# Nanobody variants against bacterial peptide deformylase

The target is bacterial peptide deformylase: MGLLEIKKYPNPILREKCSSVKEITEEIKKLIKNMFETMYANDGVGLAAPQVGIKKRVIVVDVGQMPIALVNPKILKKKRKTWSMTEGCLSLPEIAVEVKRPQEVEIEGLDKYGKKVNMKVSGFLSRSLQHEIDHLDGILIIDKVGFLKKRRLIKQLMKITS

The starting nanobody, numbered sequentially along its chain, is: QVQLVESGGGLVQAGGSLRLSCAASGYGISFFTMGWYRQAPGKERELVAGIRRYDGSTYYADSVKGRFTISRDNAKNTVYLQMNSLKPEDTAVYYCAARMTGSVIVDYWGQGTQVTVSS

Folding the sequences together gives this model.
Amino acid sequence: MGLLEIKKYPNPILREKCSSVKEITEEIKKLIKNMFETMYANDGVGLAAPQVGIKKRVIVVDVGQMPIALVNPKILKKKRKTWSMTEGCLSLPEIAVEVKRPQEVEIEGLDKYGKKVNMKVSGFLSRSLQHEIDHLDGILIIDKVGFLKKRRLIKQLMKITS
Amino acid sequence: QVQLVESGGGLVQAGGSLRLSCAASGYGISFFTMGWYRQAPGKERELVAGIRRYDGSTYYADSVKGRFTISRDNAKNTVYLQMNSLKPEDTAVYYCAARMTGSVIVDYWGQGTQVTVSS
């Protein structure tokens, strides 16, 4: 069981666009296992590979139904109806942000064995998956608010992480 | 939406015991880290005990370790707080909370139940 270090803002890896995984190697399977253990140890519901220093398109989520790992996840469709929910982030300690997102999305990707999966998701699962996919493109929840609020949140965050 | 209803509070003499219950509806308690918090008059609300959603591990405030036990019954969708060796300083309104944190932040709270410990 291997706990990984959570990278904290402003670590530059959090702003990078992650690389696609070409092959589900034993290294990738071990990464997924360690990401779940790290997520659980921090009482989180989702984690993306850049948050643990790995520039690859891998995410894990467990919102209380079943654990889900996706490799090379891609949102195929977004339903028009949106909802606001409060989001946090293990890489942005003590930050809580109201974020508006599509309520329902269709997502494809590979599971930890390289099998193609396609899922239509809503609720807490949809919210968490969209949040983690944003990490793979260097998008953080502080980007989901207006410039003035973003500036206040960054100031608050730099006090916490410096 | 989750609704939480606490019960089991009341008046008890120092050294006595009480068992609080928190019945949940709307969602299963396995979706959440469940906790008991308390607030005495003029004080801030404080954690008493919690049970983590993913593995059922428990944690306690130092002031109640060894005296209080949190447990859950997923089939009855209910969380319990067994309070033994009660002291006057345990007097407070006790609140049940259902919490999710991380990429989704959710806080659901009950209305509270009064516990009064007399000497």

All structures and effects described here are predictions from a structural model, plausible but untested by experiment.

## Around the target's Tyr40, Asp62 and Gly88

What happens when the binder takes Ser30→Arg in CDR1 and Ile105→Val in CDR3?

Result: Predicted binding is essentially unchanged. Arg30 gains a hydrogen bond to the target's Gly64 backbone, but Val105 no longer reaches target Gly88 and Ala96, and binder Arg53 loses its salt bridge to target Asp62. Gains and losses may cancel. The starting design remains the template, meaning the best design so far, which changes only when a variant improves on it.

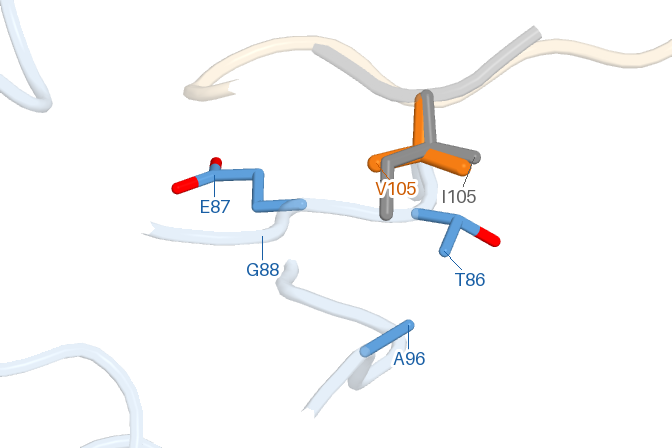
Ile105→Val beside target Thr86, Glu87, Gly88 and Ala96, with the old side chain gray, the new one orange and target residues blue. Throughout, dashed lines are the polar contacts of just the one model drawn; some don't hold up in repeat predictions, and the text doesn't count them.

What does Arg53→Asn do in CDR2?

Result: Predicted affinity is lower. Arginine forms a salt bridge with target Asp62 and hydrogen bonds to the Gly44 and Asp62 backbones. The shorter, neutral asparagine only grazes target Val63 and Gly64, and a new salt bridge from binder Arg52 to target Asp43 apparently cannot compensate.

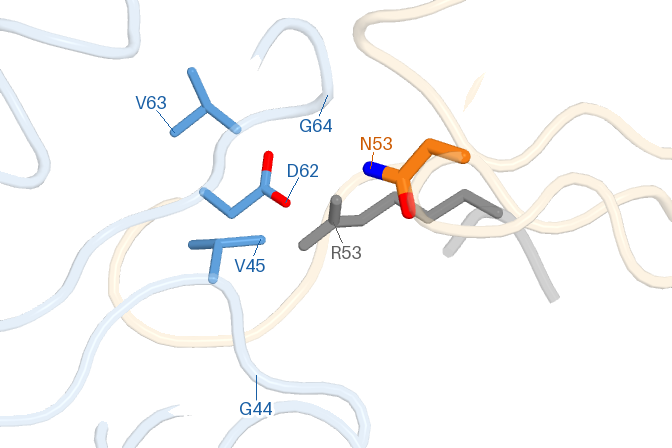
Arg53→Asn near target Gly44, Asp62, Val63 and Gly64.

How does Tyr54→Thr in CDR2 fare with Ser103→Pro in CDR3?

Result: The pair is predicted to be deleterious. In the template, Tyr54 packs against target Tyr40, while Ser103 hydrogen-bonds to target Ser128 and rests on His131. The variant cannot be placed reliably, so neither replacement can be singled out.

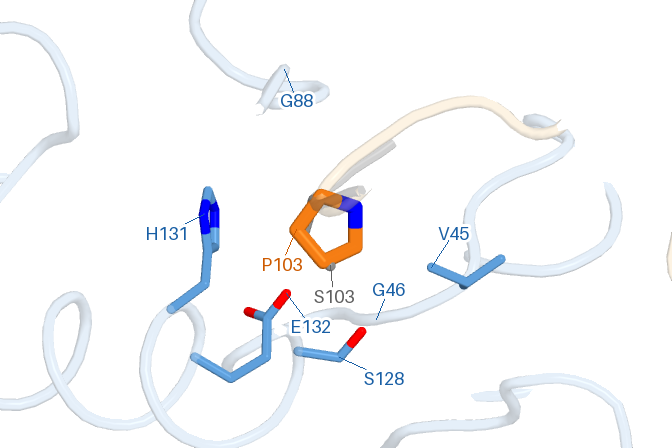
Ser103→Pro near target Gly88, Ser128, His131 and Glu132.

What about Tyr54→Glu alone?

Result: Predicted binding is greatly reduced. The binding geometry is again uncertain, but glutamate removes the ring that meets target Tyr40 and may be repelled by target Asp43.

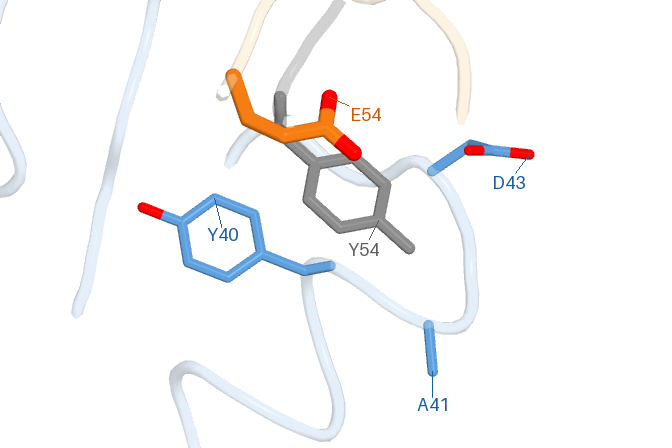
Tyr54→Glu near target Tyr40, Ala41 and Asp43.

What follows from Gly102→Leu in CDR3?

Result: Predicted affinity is lower. Glycine makes a backbone hydrogen bond with target Gly88. Leucine bonds to the target's Val45 backbone instead and packs on Gly88, Cys89 and Leu90, while binder Ser103 takes over the Gly88 bond. The added bulk seems to force a less favorable loop arrangement.

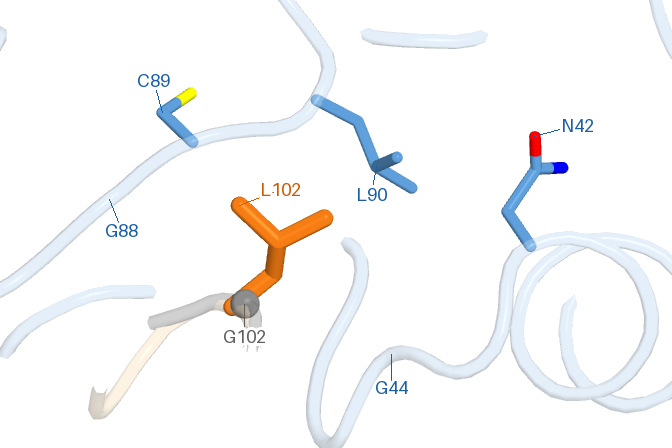
Gly102→Leu beside target Gly88, Cys89 and Leu90.

What if Phe31→Ala in CDR1 accompanies Arg53→Asn?

Result: Predicted binding is improved, and this variant becomes the template. Ala31 gives up packing on target Gln65 and Phe124, and Asn53 has no stable contact. However, binder Tyr27 and Ser30 now hydrogen-bond to the backbones of target Val63 and Gly64, respectively, and binder Arg52 pairs with target Asp43.

Since Asn53 alone is unfavorable, removing the ring may let CDR1 settle closer. Ala31 is not tested alone, so the gain belongs to the pair.

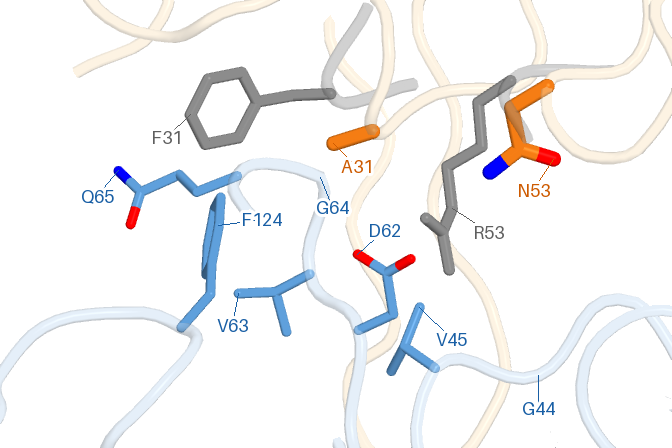
Phe31→Ala and Arg53→Asn near target Asp62, Val63, Gly64, Gln65 and Phe124.

## CDR3 along the target's Met85–Glu87 strand

What is the effect of Ile105→Ser?

Result: Predicted affinity is much lower. The backbone hydrogen bond to target Thr86 survives, but packing on Gly88 and Ala96 goes, and binder Val106 shifts from target Phe124 to Met85. Valine at 105 also loses Gly88 and Ala96, in a variant that scores as neutral, so serine's polarity may matter as well as its size.

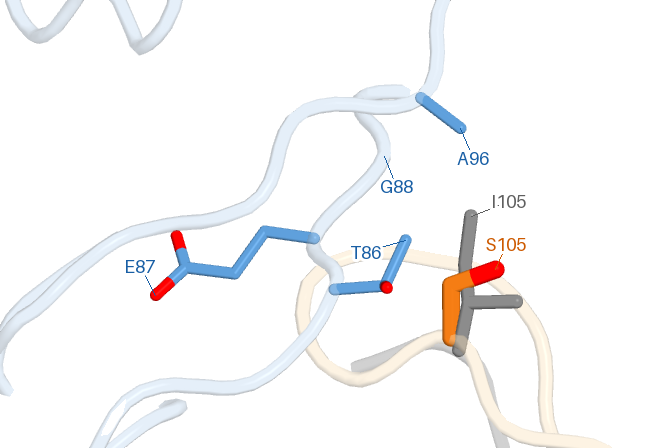
Ile105→Ser beside target Thr86, Glu87, Gly88 and Ala96.

How does the neighboring Val106→Leu behave?

Result: This replacement is predicted to be strongly deleterious. Valine packs against target Phe124, whereas the leucine variant yields no dependable structure of the complex. Both are hydrophobic, so length or branching may be the difficulty.

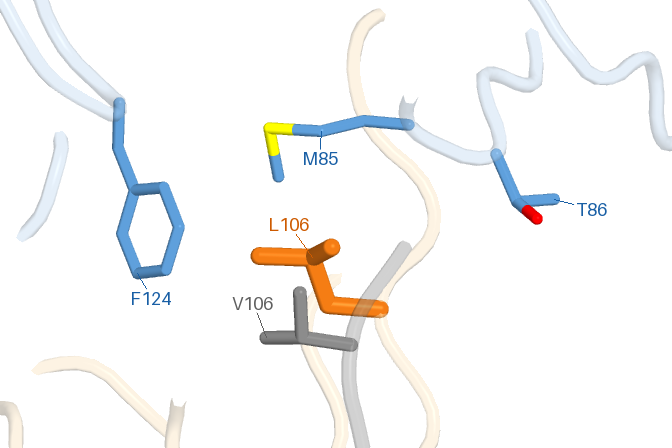
Val106→Leu near target Met85, Thr86 and Phe124.

What do Val104→Ile and Ile105→Asn do together?

Result: Predicted binding is sharply reduced. Ile104 keeps valine's contacts with target Val45, Met85, Phe124, Arg127 and Ser128. Asn105 loses target Gly88 and Ala96, and binder Val106 again leaves Phe124. The resemblance to the serine variant suggests a polar residue at 105 is the problem, though Ile104 may contribute.

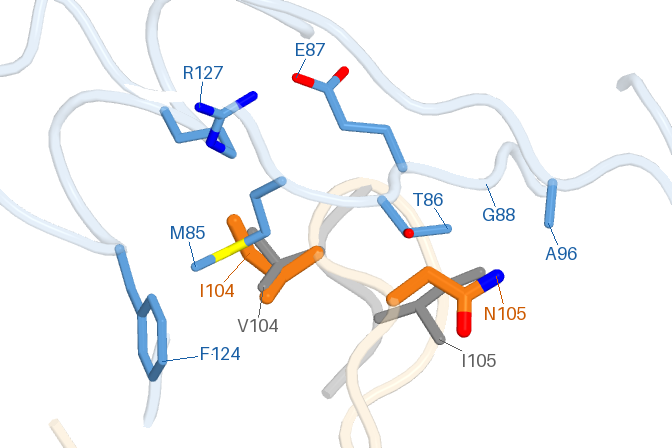
Val104→Ile and Ile105→Asn near target Met85, Thr86, Gly88, Ala96 and Phe124.

And Gly102→Tyr with Val104→Leu?

Result: Predicted affinity is far lower. Like leucine at 102, tyrosine switches the backbone bond from target Gly88 to Val45. Leu104 loses target Met85 and Ser128, and binder Thr101 loses its hydrogen bond to the target's Asp43 backbone. Either larger side chain could be displacing the loop.

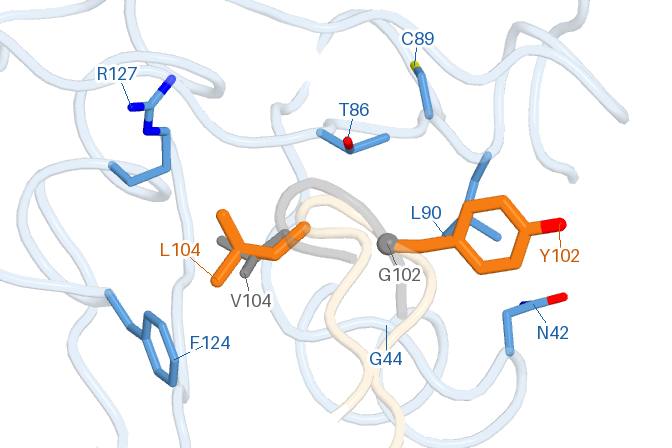
Gly102→Tyr and Val104→Leu near target Cys89, Leu90, Phe124 and Arg127.

## The target's Tyr40 patch and Asp62 loop

What comes of Tyr54→Ile combined with Ser103→Thr?

Result: Predicted binding is reduced. Ile54 still packs on target Tyr40. Thr103 trades the hydrogen bond to target Ser128 for bonds to Glu132 and the Gly88 backbone. These contacts do not clearly explain the decline or show which replacement causes it.

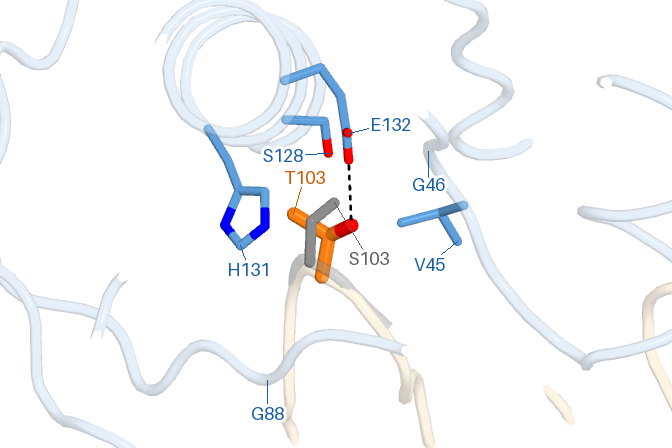
Ser103→Thr near target Gly88, Ser128, His131 and Glu132.

How does Tyr54→Trp compare?

Result: It is predicted to be beneficial and is carried into the template. Tryptophan keeps the packing on target Tyr40, extends it to Asp43 and Asp62, and hydrogen-bonds to the Gly44 backbone. Its broad ring system and NH donor probably suit a patch offering both an aromatic surface and a backbone carbonyl.

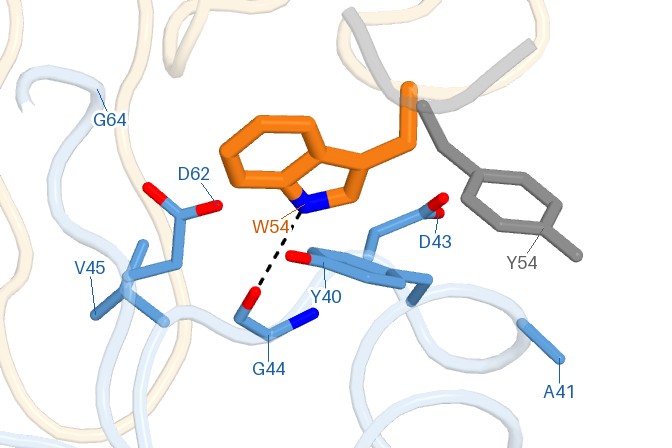
Tyr54→Trp among target Tyr40, Asp43, Gly44 and Asp62.

What does Ser30→Arg do by itself in this template?

Result: Predicted affinity is higher, and Arg30 joins the template. It keeps serine's hydrogen bond to the target's Gly64 backbone and adds a salt bridge to Asp62. That bridge is absent from the first variant, which still has Arg53, so replacing Arg53 may have opened the acid to a new partner.

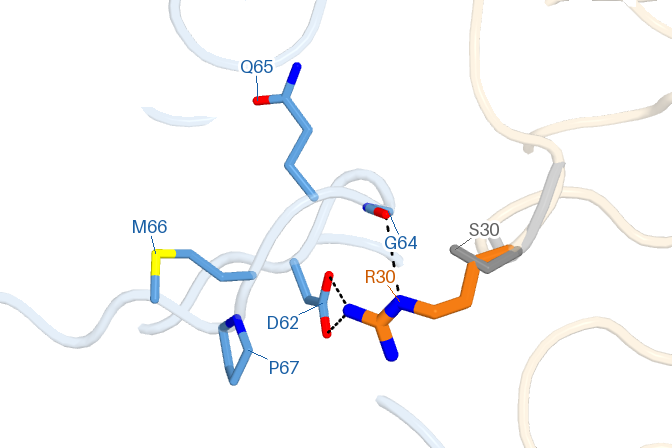
Ser30→Arg beside target Asp62, Gly64 and Gln65.

## Around the target's Phe124 helix

What is the outcome of Tyr108→Arg at the end of CDR3?

Result: The replacement is predicted to be neutral. Tyrosine packs on target Phe124, while arginine finds no lasting partner, suggesting that this contact contributes little.

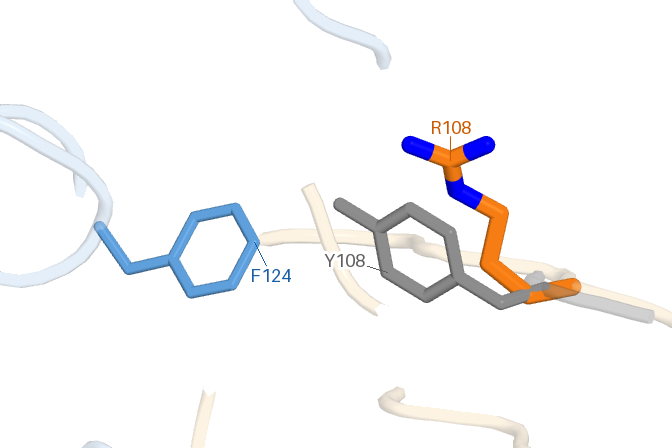
Tyr108→Arg near target Phe124.

What happens with Ser103→Phe?

Result: Predicted binding is greatly reduced. The ring packs on target Val45, Gly46, Ser128 and His131, but serine's hydrogen bond to Ser128 is gone. Binder Arg52 and Thr101 also lose their bonds to the backbones of target Ala41 and Asp43. The bulk seems to gain local packing by unseating other parts of the interface.

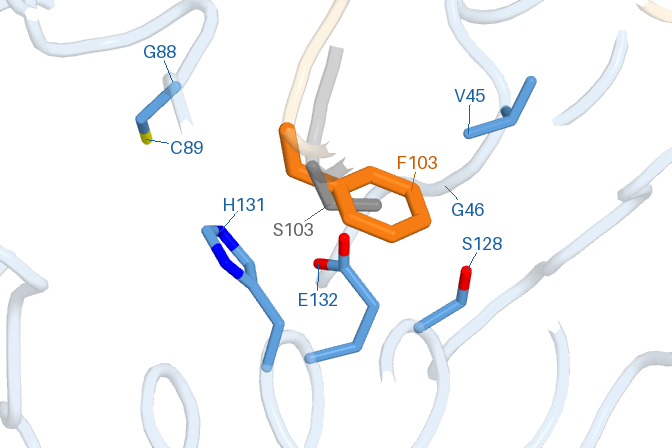
Ser103→Phe among target Val45, Gly46, Ser128 and His131.

How does Tyr108→Val fare?

Result: Predicted binding is about unchanged. Valine also lets go of target Phe124. With two such different replacements tolerated, position 108 appears peripheral.

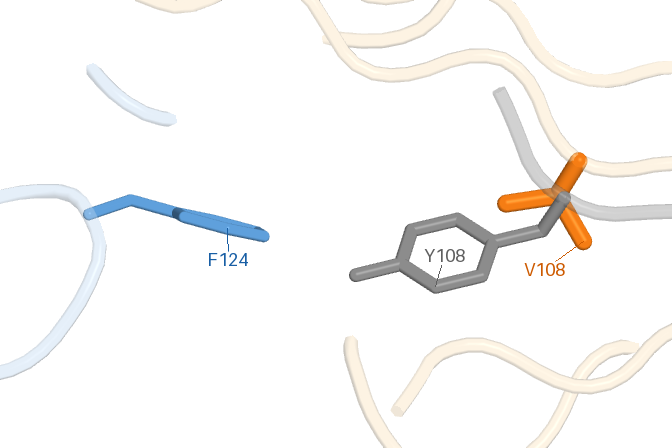
Tyr108→Val near target Phe124.

What about Val104→Thr?

Result: Predicted affinity is much lower, and the variant's position on the target is uncertain. Threonine has nearly valine's shape but swaps a methyl for a hydroxyl. Burying that polar group near target Met85 and Phe124 is probably costly.

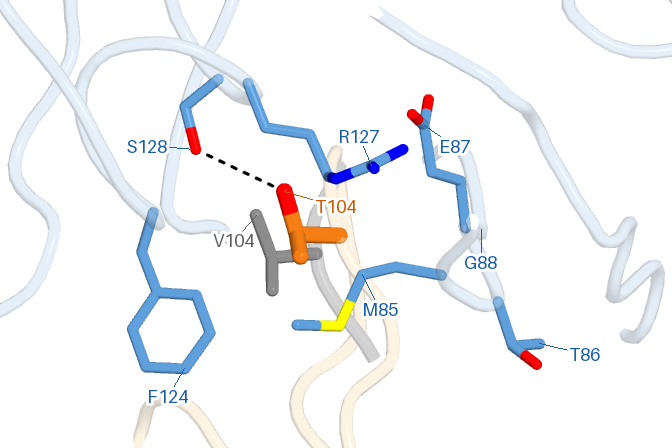
Val104→Thr near target Met85, Phe124, Arg127 and Ser128.

What does Tyr27→Lys do in CDR1?

Result: It is predicted to be strongly deleterious. Tyrosine both packs on target Phe124 and hydrogen-bonds to the Val63 backbone, whereas lysine only lies against Gln65. Binder Arg52 also loses its bond to target Ala41, and binder Tyr108 leaves Phe124, suggesting that the ring helps position the whole nanobody.

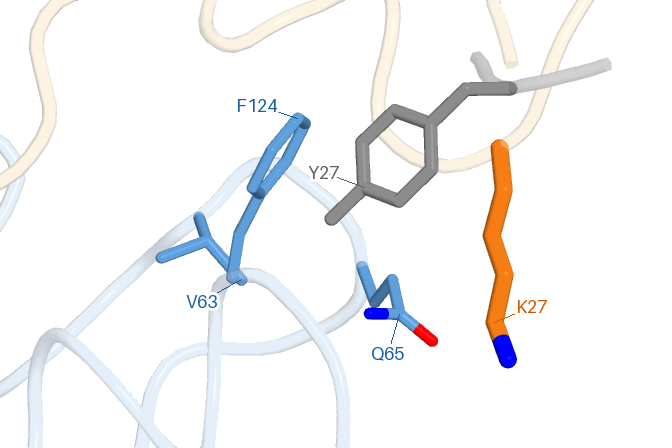
Tyr27→Lys near target Val63, Gln65 and Phe124.

## The whole interface

The best design carries Ser30→Arg, Phe31→Ala, Arg53→Asn and Tyr54→Trp. Its interface is modelled with confidence, and its predicted binding is greatly improved over the start.

Its sequence is: QVQLVESGGGLVQAGGSLRLSCAASGYGIRAFTMGWYRQAPGKERELVAGIRNWDGSTYYADSVKGRFTISRDNAKNTVYLQMNSLKPEDTAVYYCAARMTGSVIVDYWGQGTQVTVSS

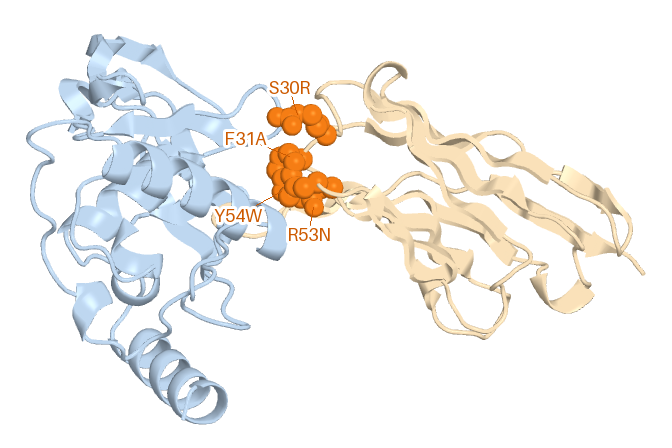
The final complex, with the target pale blue, the binder pale orange and side chains that differ from the start as orange spheres.

The predictions favor a closely fitted CDR3: glycine at 102 for the backbone bond to target Gly88, a small serine at 103 facing Ser128, and hydrophobic, beta-branched residues at 104 to 106. Binder Val104 and Val106 meet target Phe124, while Ile105 pairs with the Thr86 backbone and reaches Ala96. Position 108 is permissive.

In the other loops, they favor tyrosine at 27 against target Phe124 and Val63, and tryptophan at 54 against Tyr40. The target's acids are matched by arginines, with binder Arg30 at Asp62 and Arg52 at Asp43, in a design that pairs a small Ala31 with Asn53.

The predictions argue against bulk at 102 or 103, polar side chains at 104 or 105, leucine at 106, glutamate at 54 and lysine at 27. Extra contacts appear to help only when the existing fit is preserved.